Design review: a nanobody against a group II intron maturase-specific domain protein from Pseudomonadota

The surface this nanobody covers is mostly helical, with one loop alongside. Greasy side chains dominate it, among them a tryptophan, and lysines and a few acidic residues are scattered between them. The target is the group II intron maturase-specific domain-containing protein from Pseudomonadota, possibly one domain of it. Every structure and binding effect described here was computed; none was measured at the bench, and whether any of these designs binds is unknown.

Target sequence: MRLKLKNVNEWARLVRNKYSLSYIWELFCAKLEGHIRYFGVSFNIERVKVFVNKAVLTLFKWLNRRSQRKSFNWEQFSLFIGKNPLPKIKVHHPLF
Starting nanobody: EVQLVESGGGLVQAGGSLRLSCVASGIDSSLLLMAWYRQPPGNERDWVATINIDGTQYADSVKGRFTVSRDNAKNTLYLQMNSLEPEDTATYYCWDFYDSIWGQGTLVTVSS

This is the structural model for those sequences.
């Protein structure tokens, strides 16, 4: 879990000024979907939910630092997420 | 199946208080990342508050007046609204980020 969050943190730090918000979000959701599909078994589902929550907070941290004087705040982020939903968290790899 | 049901809305005079509830069923999220939104008549849906694993965040327009809390044993998210103003008139919705679903909404009307 921590190693994966460190990778999200480093990625978000590097890309926050390189790409548009919509493209960063597209890439982020693809990373989350891959993680959910790989680790989304019934005994791991709660851990996947915690990972997704912390990954979203990590991305927000770096998006809040995109502009020198203008920050991307929680209100703007929440409205964006409301219009651009996160990938659904469900069991993709049943053990049987 | 996953459902969110908001309740507790109604008519209240300015300066009054209401407590909204959002009962979640079929959700296995433990209410880890959820939000309250509101839609004033004839306007777009606005963000009100978010609750996550690390804490709560509020829109500037409601900070200090509204408080989000949760009761995981009841699978219920609450919005305590104090010092209500006519500008708070809206249909209030809860949102579950993990299952990407909205509730049906509960109407709050604040009269002057």
């Amino acid at each position: 879990m921590r190693l994966k969050l460190k990778n999200v943190n480093e990625w978000a730090r590097l890309v926050r000024n390189k790409y548009s918000l919509s493209y960063i979000w597209e890439l982020f959701c693809a990373k989350l979907e891959g993680h959910i599909r790989y680790f989304g078994v019934s005994f791991n589902i709660e851990r996947v939910k915690v990972f997704v929550n912390k990954a979203v907070l990590t991305l927000f941290k770096w998006l809040n630092r995109r502009s020198q004087r203008k920050s991307f705040n929680w209100e703007q982020f929440s409205l964006f997420i409301g219009k651009n939903p996160l990938p659904k968290i469900k069991v993709h790899h049943p053990l049987f | 199946e996953v459902q969110l049901v908001e309740s507790g809305g109604g008519l209240v005079q300015a300066g009054g208080s209401l407590r909204l509830s959002c009962v979640a069923s079929g959700i296995d999220s433990s209410l880890l990342l959820m939000a309250w939104y509101r839609q004033p008549p004839g306007n777009e849906r606005d963000w009100v508050a978010t609750i996550n694993i690390d804490g709560t965040q509020y829109a500037d327009s409601v900070k200090g007046r509204f408080t989000v809390s949760r009761d995981n044993a009841k699978n219920t998210l609450y919005l305590q609204m104090n010092s209500l103003e006519p500008e708070d008139t809206a249909t209030y919705y809860c949102w579950d980020f993990y299952d990407s679903i909205w509730g049906q909404g509960t109407l709050v009307t604040v009269s002057s």

Residues are numbered sequentially along each chain as shown, not by an antibody scheme. On the target, the helical part of the site includes I45, E46, V48, K49, V52, N53, V56, L57, W74, S78 and I81, and the loop part includes P85, L86 and I89. Each variant below was built on the running best at that point, beginning with the starting nanobody.

1. The first variant changed L to E at position 33, in CDR1 of the binder. The starting design had no reliable modelled placement on the target, so the contacts of L33 were unknown. Computed binding went down, and the starting design remained the running best. E33 had no dependable placement either, so contacts cannot explain the result; a charged side chain may simply suit a largely greasy surface poorly.

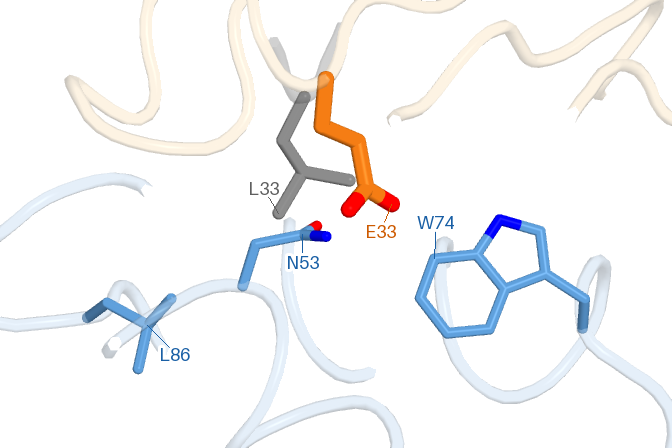
Close-up of L to E at position 33, old side chain gray and new one orange, with target residues N53, W74 and L86 in blue. Dashes in these pictures mark polar contacts in a single prediction; the discussion ignores those that don't recur across predictions.

2. Two changes came together: S to D at position 30 in CDR1, and Y to H at position 98 in CDR3. The contacts of both old residues were still unresolved. The pair came out ahead in the prediction and became the running best. In the model, D30 formed a salt bridge with the target's K49, though it also sat near the like-charged E46, while H98 hydrogen-bonded to N53 and rested against it. Pairing an acid with a lysine is a plausible help, but the two changes were not separated.

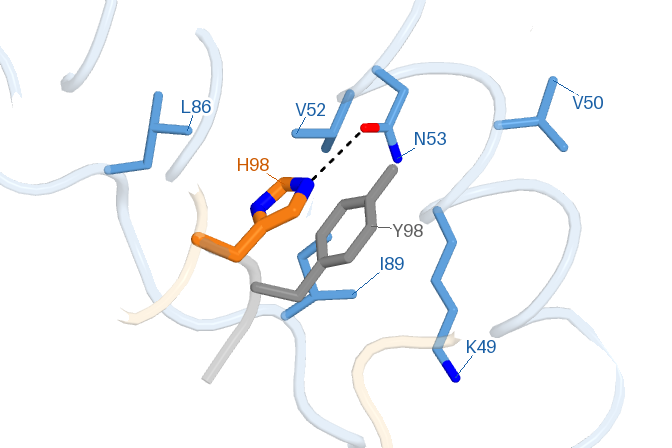
Close-up of Y to H at position 98, with target residues K49, V50, V52, N53, L86 and I89.

3. Next came L to A at position 32, in CDR1. L32 had been lying against K49 and N53 of the target. This was predicted to destabilize the complex by a wide margin, and L32 stayed. No trustworthy contacts were modelled for A32. The likely reason is size: alanine is too small to cover what leucine covered.

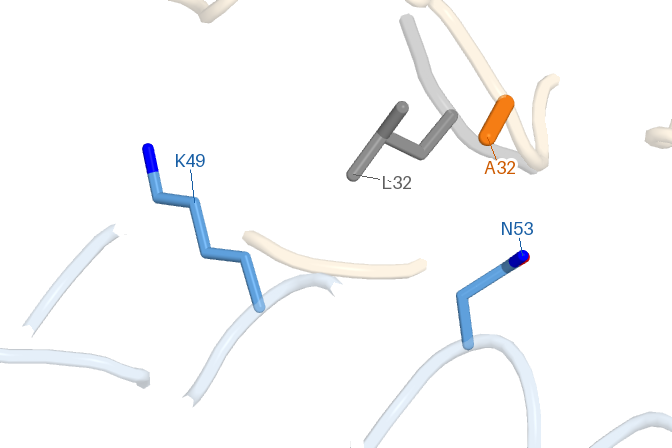
Close-up of L to A at position 32, with target residues K49 and N53.

4. At position 53, in CDR2, I was changed to F. I53 had nestled against V50, N53 and K54 of the target. The variant came out behind in the prediction, so I53 was retained. The model gave F53 no settled position; the bulkier aromatic ring may not fit where isoleucine did.

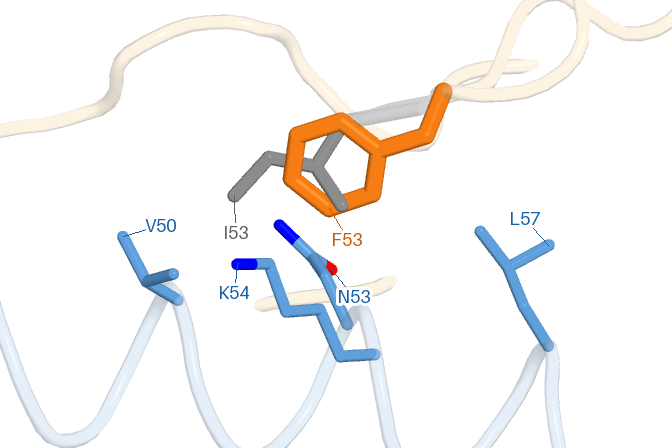
Close-up of I to F at position 53, with target residues V50, N53, K54 and L57.

5. The change here was F to L at position 97, in CDR3. F97 had been in contact with the target's W74, S78 and I81. Computed binding went down, and the running best was unchanged. L97 had no clear modelled contacts, but losing an aromatic ring beside W74 is a reasonable suspect in this version of the binder.

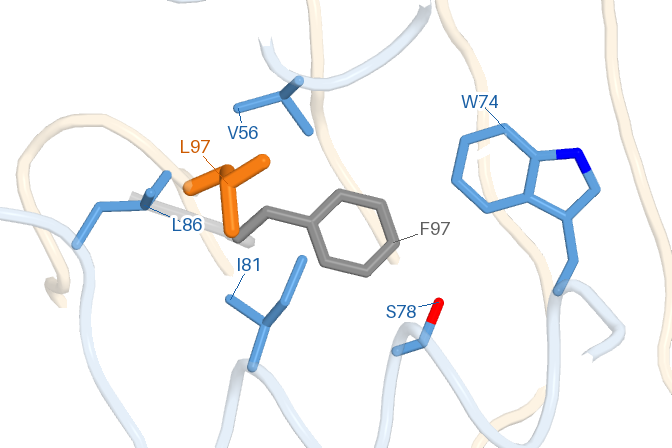
Close-up of F to L at position 97, with target residues V56, W74, S78, I81 and L86.

6. This variant paired S to G at position 29, in CDR1, with I to F at position 53. S29 had made no lasting contact with the target, whereas I53 still lay against V50, N53 and K54. The pair was predicted to destabilize the complex and was not carried forward. Neither new residue could be placed with confidence. The change at position 53 had also lowered computed binding by itself, so its bulk may again have mattered; any share owed to G29 is unknown.

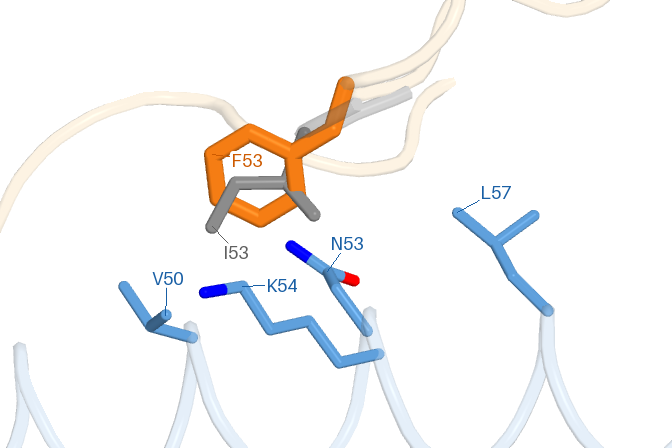
Close-up of I to F at position 53, with target residues V50, N53, K54 and L57.

7. Position 33 was revisited, this time with L to W. L33 had touched only V56 of the target. Computed binding went up, and W33 entered the running best. The tryptophan reached N53, V56, L57, W74 and I81. The modelled pose also shifted, bringing the binder's F97 against V56 and L86 and its W47 against S78, while T50 lost W74 and N52 lost L57. A broad aromatic side chain probably covers this greasy patch better than leucine.

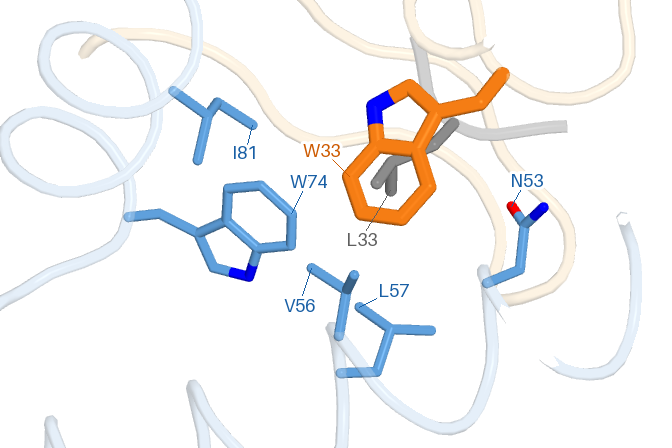
Close-up of L to W at position 33, with target residues N53, V56, L57, W74 and I81.

8. In CDR2, N was changed to W at position 52. N52 had only grazed N53, L57 and W74 of the target. The variant came out behind in the prediction, and N52 was kept. W52 did press more fully on those same three residues, but D30 lost its salt bridge with K49 and W33 lost L57. The added bulk may have cost more at neighboring positions than it gained at its own.

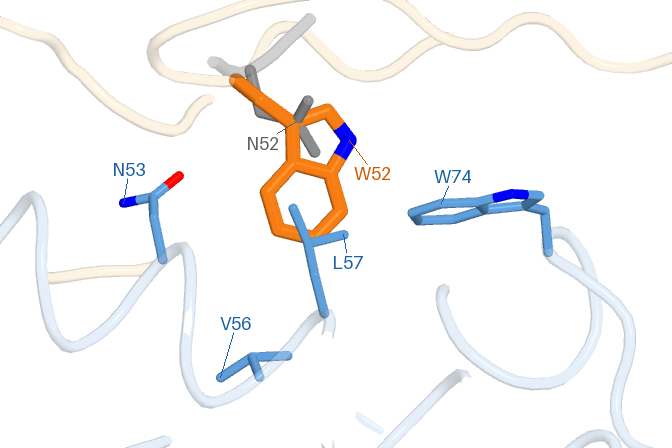
Close-up of N to W at position 52, with target residues N53, V56, L57 and W74.

9. Two changes were made at once: W to N at position 33 and H to F at position 98. W33 had spanned N53, V56, L57, W74 and I81 of the target; H98 had touched K49, V52 and I89 and hydrogen-bonded to N53. Computed binding went down sharply, and neither change was kept. No dependable contacts were modelled for N33 or F98. Swapping a large aromatic for a small polar side chain could account for the loss, but this variant alone cannot divide the blame.

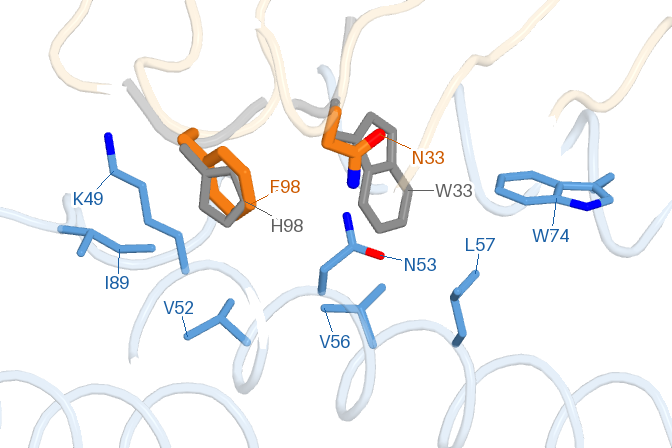
Close-up of W to N at position 33 and H to F at position 98, with target residues K49, V52, N53, V56, L57, W74 and I89.

10. D to Q at position 28, in CDR1, was combined with F to E at position 97. D28 had hydrogen-bonded to K49 through its backbone, and F97 had rested on V56, I81 and L86 of the target. The pair was predicted to destabilize the complex, leaving the running best as it was. Q28 held no lasting contact, E97 kept only L86, and W33 lost L57 and W74. A charged side chain among nonpolar neighbors is a likely burden, though the effect of Q28 was not isolated.

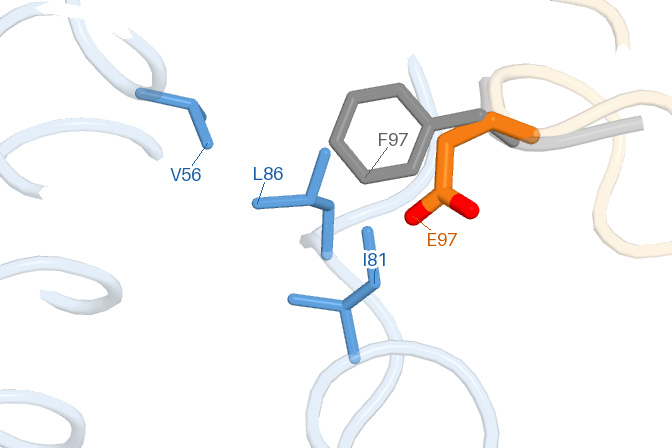
Close-up of F to E at position 97, with target residues V56, I81 and L86.

11. F to L at position 97 was tried again, now with W33 in the binder. F97 was lying against V56, I81 and L86 of the target. This time the change came out ahead in the prediction, and L97 joined the running best. L97 itself touched only L86. Nearby, D28 took over the salt bridge with K49 from D30, and S29 gained contact with E46 and a hydrogen bond to K49. With W33 already supplying aromatic bulk, a smaller greasy residue may fit better here.

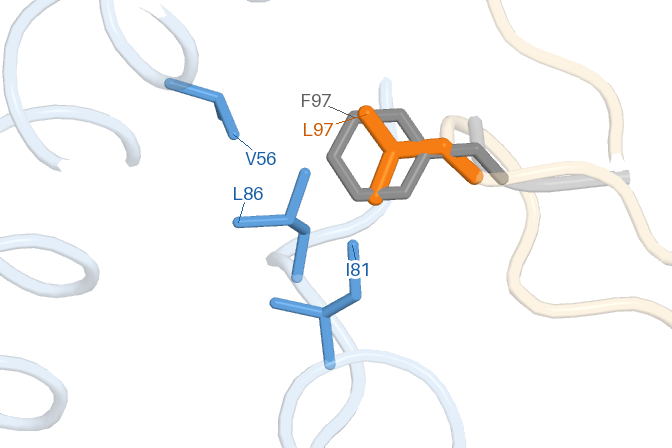
Close-up of F to L at position 97, with target residues V56, I81 and L86.

12. This variant joined Q to I at position 57, in CDR2, with L to W at position 97. Q57 had lain on the target's W74, and L97 on L86. Computed binding went down by a large amount, so both old residues stayed. I57 still touched W74, and W97 reached V56, I81 and L86, yet W33 lost I81, I53 lost L57 and S29 lost E46. Crowding by the larger ring is possible, but the two changes were not tested apart.

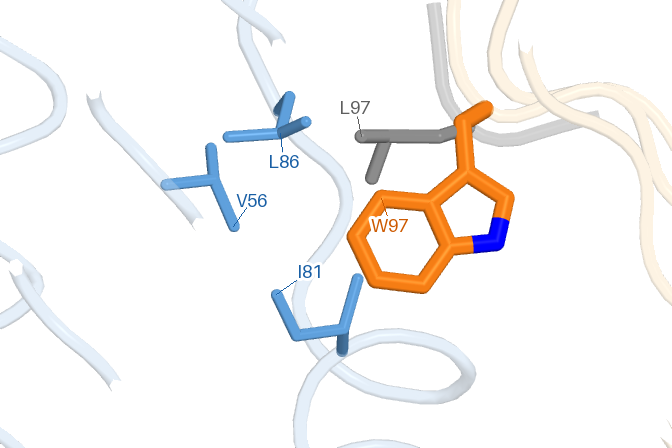
Close-up of L to W at position 97, with target residues V56, I81 and L86.

13. W to N at position 33 was now made alone. W33 had spread over N53, V56, L57, W74 and I81 of the target. The variant was predicted to destabilize the complex severely, and W33 remained. N33 kept a hydrogen bond to N53 and nothing else. One polar contact probably could not replace so much nonpolar coverage.

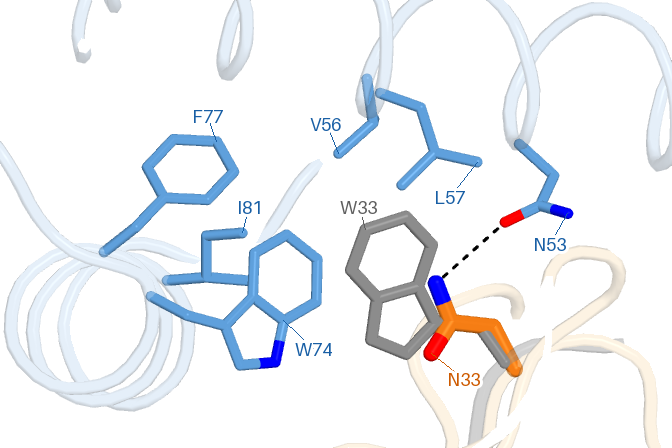
Close-up of W to N at position 33, with target residues N53, V56, L57, W74, F77 and I81.

14. The same tryptophan, with the same five target neighbors, was then changed from W to T at position 33. It came out far behind in the prediction, and the running best did not change. T33 also offered only a hydrogen bond to N53, and the salt bridge between D28 and K49 disappeared. Threonine is probably too small and too polar to cover this patch.

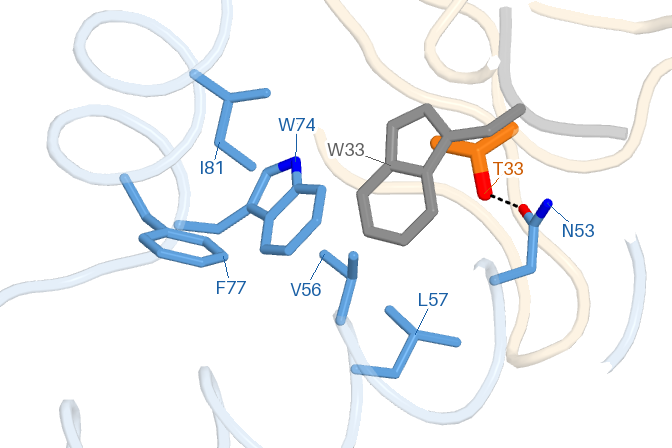
Close-up of W to T at position 33, with target residues N53, V56, L57, W74, F77 and I81.

15. D to V at position 28 was paired with W to I at position 33. D28 had held a salt bridge with K49, and W33 had covered N53, V56, L57, W74 and I81 of the target. Computed binding went down steeply, and neither change was adopted. V28 made no steady contact. I33 kept N53, V56 and L57, adding a backbone hydrogen bond to N53, but missed W74 and I81. Both the lost charge pair and the smaller side chain could have contributed.

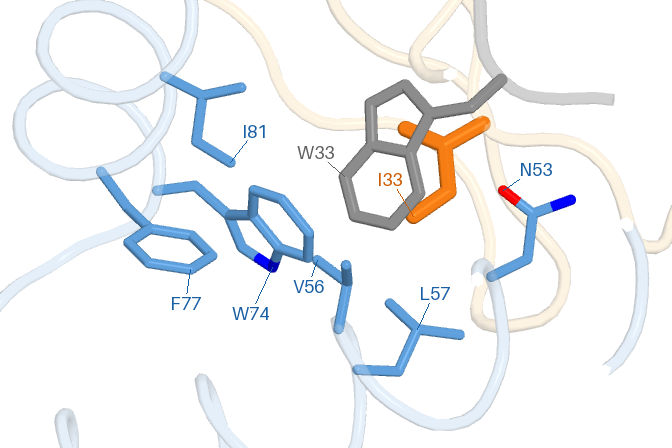
Close-up of W to I at position 33, with target residues N53, V56, L57, W74, F77 and I81.

16. T to Q at position 50, in CDR2, came with H to F at position 98. T50 had made only slight contact with the target's S78, while H98 had rested on K49, V52, N53 and I89. The pair was predicted to stabilize the complex and became the running best. Q50 hydrogen-bonded to S78, and F98 lay against I45, V48, K49, V52 and I89. Elsewhere, D54 gained a salt bridge with K61 and L97 gained V56, while W33 lost I81. The greasier ring seems suited to its mostly nonpolar neighbors, but the two changes were not separated.

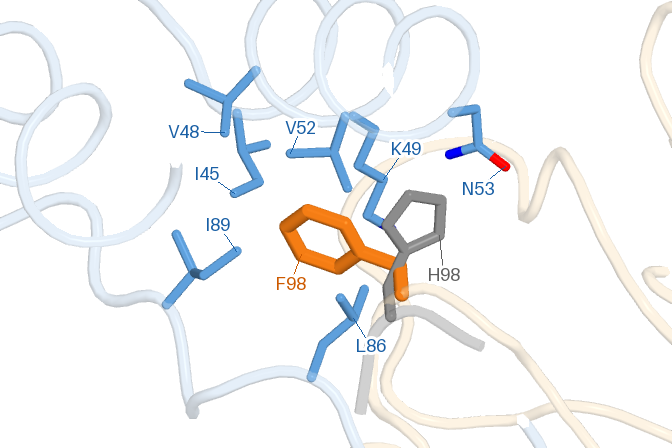
Close-up of H to F at position 98, with target residues I45, V48, K49, V52, N53, L86 and I89.

17. Here D was changed to K at position 28. D28 had touched I45 and formed a salt bridge with K49 of the target. Computed binding was essentially unchanged, and D28 was kept. K28 only brushed I45, and the binder's Y37 picked up G82. Losing a charge pair and placing a lysine near K49 would normally look unfavorable, so the contacts do not explain the level result.

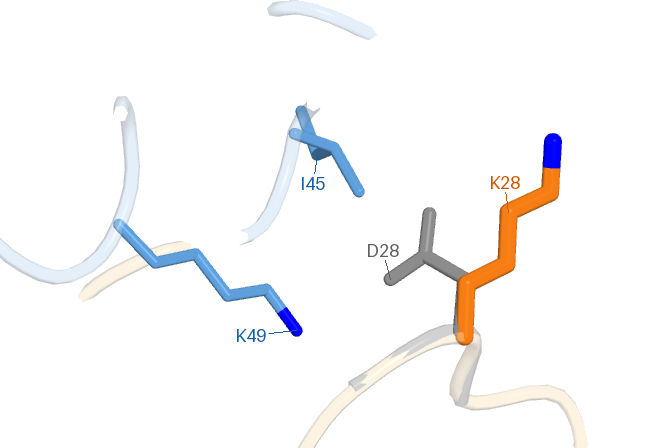
Close-up of D to K at position 28, with target residues I45 and K49.

The overall best was the sixteenth variant, which differs from the starting design by D30, W33, Q50, L97 and F98. Its computed binding was far above that of the start, and its modelled interface was a confident one.

Final nanobody: EVQLVESGGGLVQAGGSLRLSCVASGIDSDLLWMAWYRQPPGNERDWVAQINIDGTQYADSVKGRFTVSRDNAKNTLYLQMNSLEPEDTATYYCWDLFDSIWGQGTLVTVSS

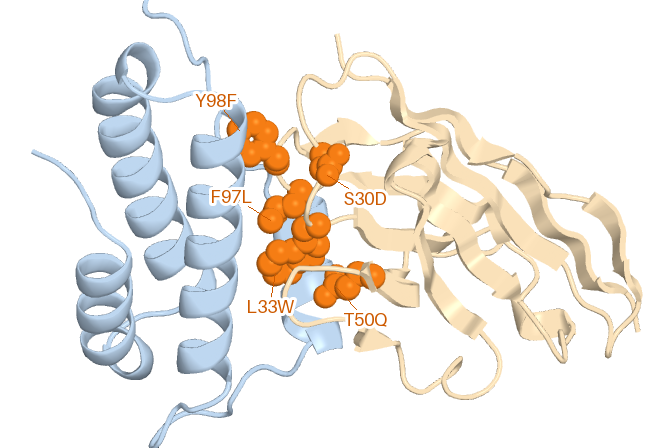
The whole final complex, target pale blue and binder pale orange, with the side chains that differ from the start shown as orange spheres.

What this target wants from a binder, according to the predictions, is broad nonpolar coverage supported by a few polar contacts. Position 33 gave the clearest lesson. The predictions favored a large aromatic there, with W33 resting on V56, L57 and W74 in the final model; N and T alone were far worse, and I fared badly alongside another change. Position 32 favored leucine over alanine, and position 53 favored isoleucine over phenylalanine.

Position 97 depended on its surroundings. Phenylalanine was preferred while position 33 held leucine, and leucine once it held tryptophan. Glutamate and tryptophan at 97 both appeared in losing pairs, so the case against them is suggestive only. At position 98, phenylalanine suited the nonpolar patch around I45, V48, V52 and I89, and at position 50, glutamine could reach S78, but their gain was shared.

Charge deserves a lighter hand. An acid near K49 looks sensible, yet D and K at position 28 came out level, and D30, which arrived with another change, no longer had a listed contact in the final model. W47, W95, S100 and W102 also touched the target there, but were never varied, so their importance is untested. The predictions favor keeping W33 and L32, filling the greasy patches without crowding them, and avoiding small polar residues at the center. Extra bulk was no sure gain: W52 made fuller contact and still came out behind.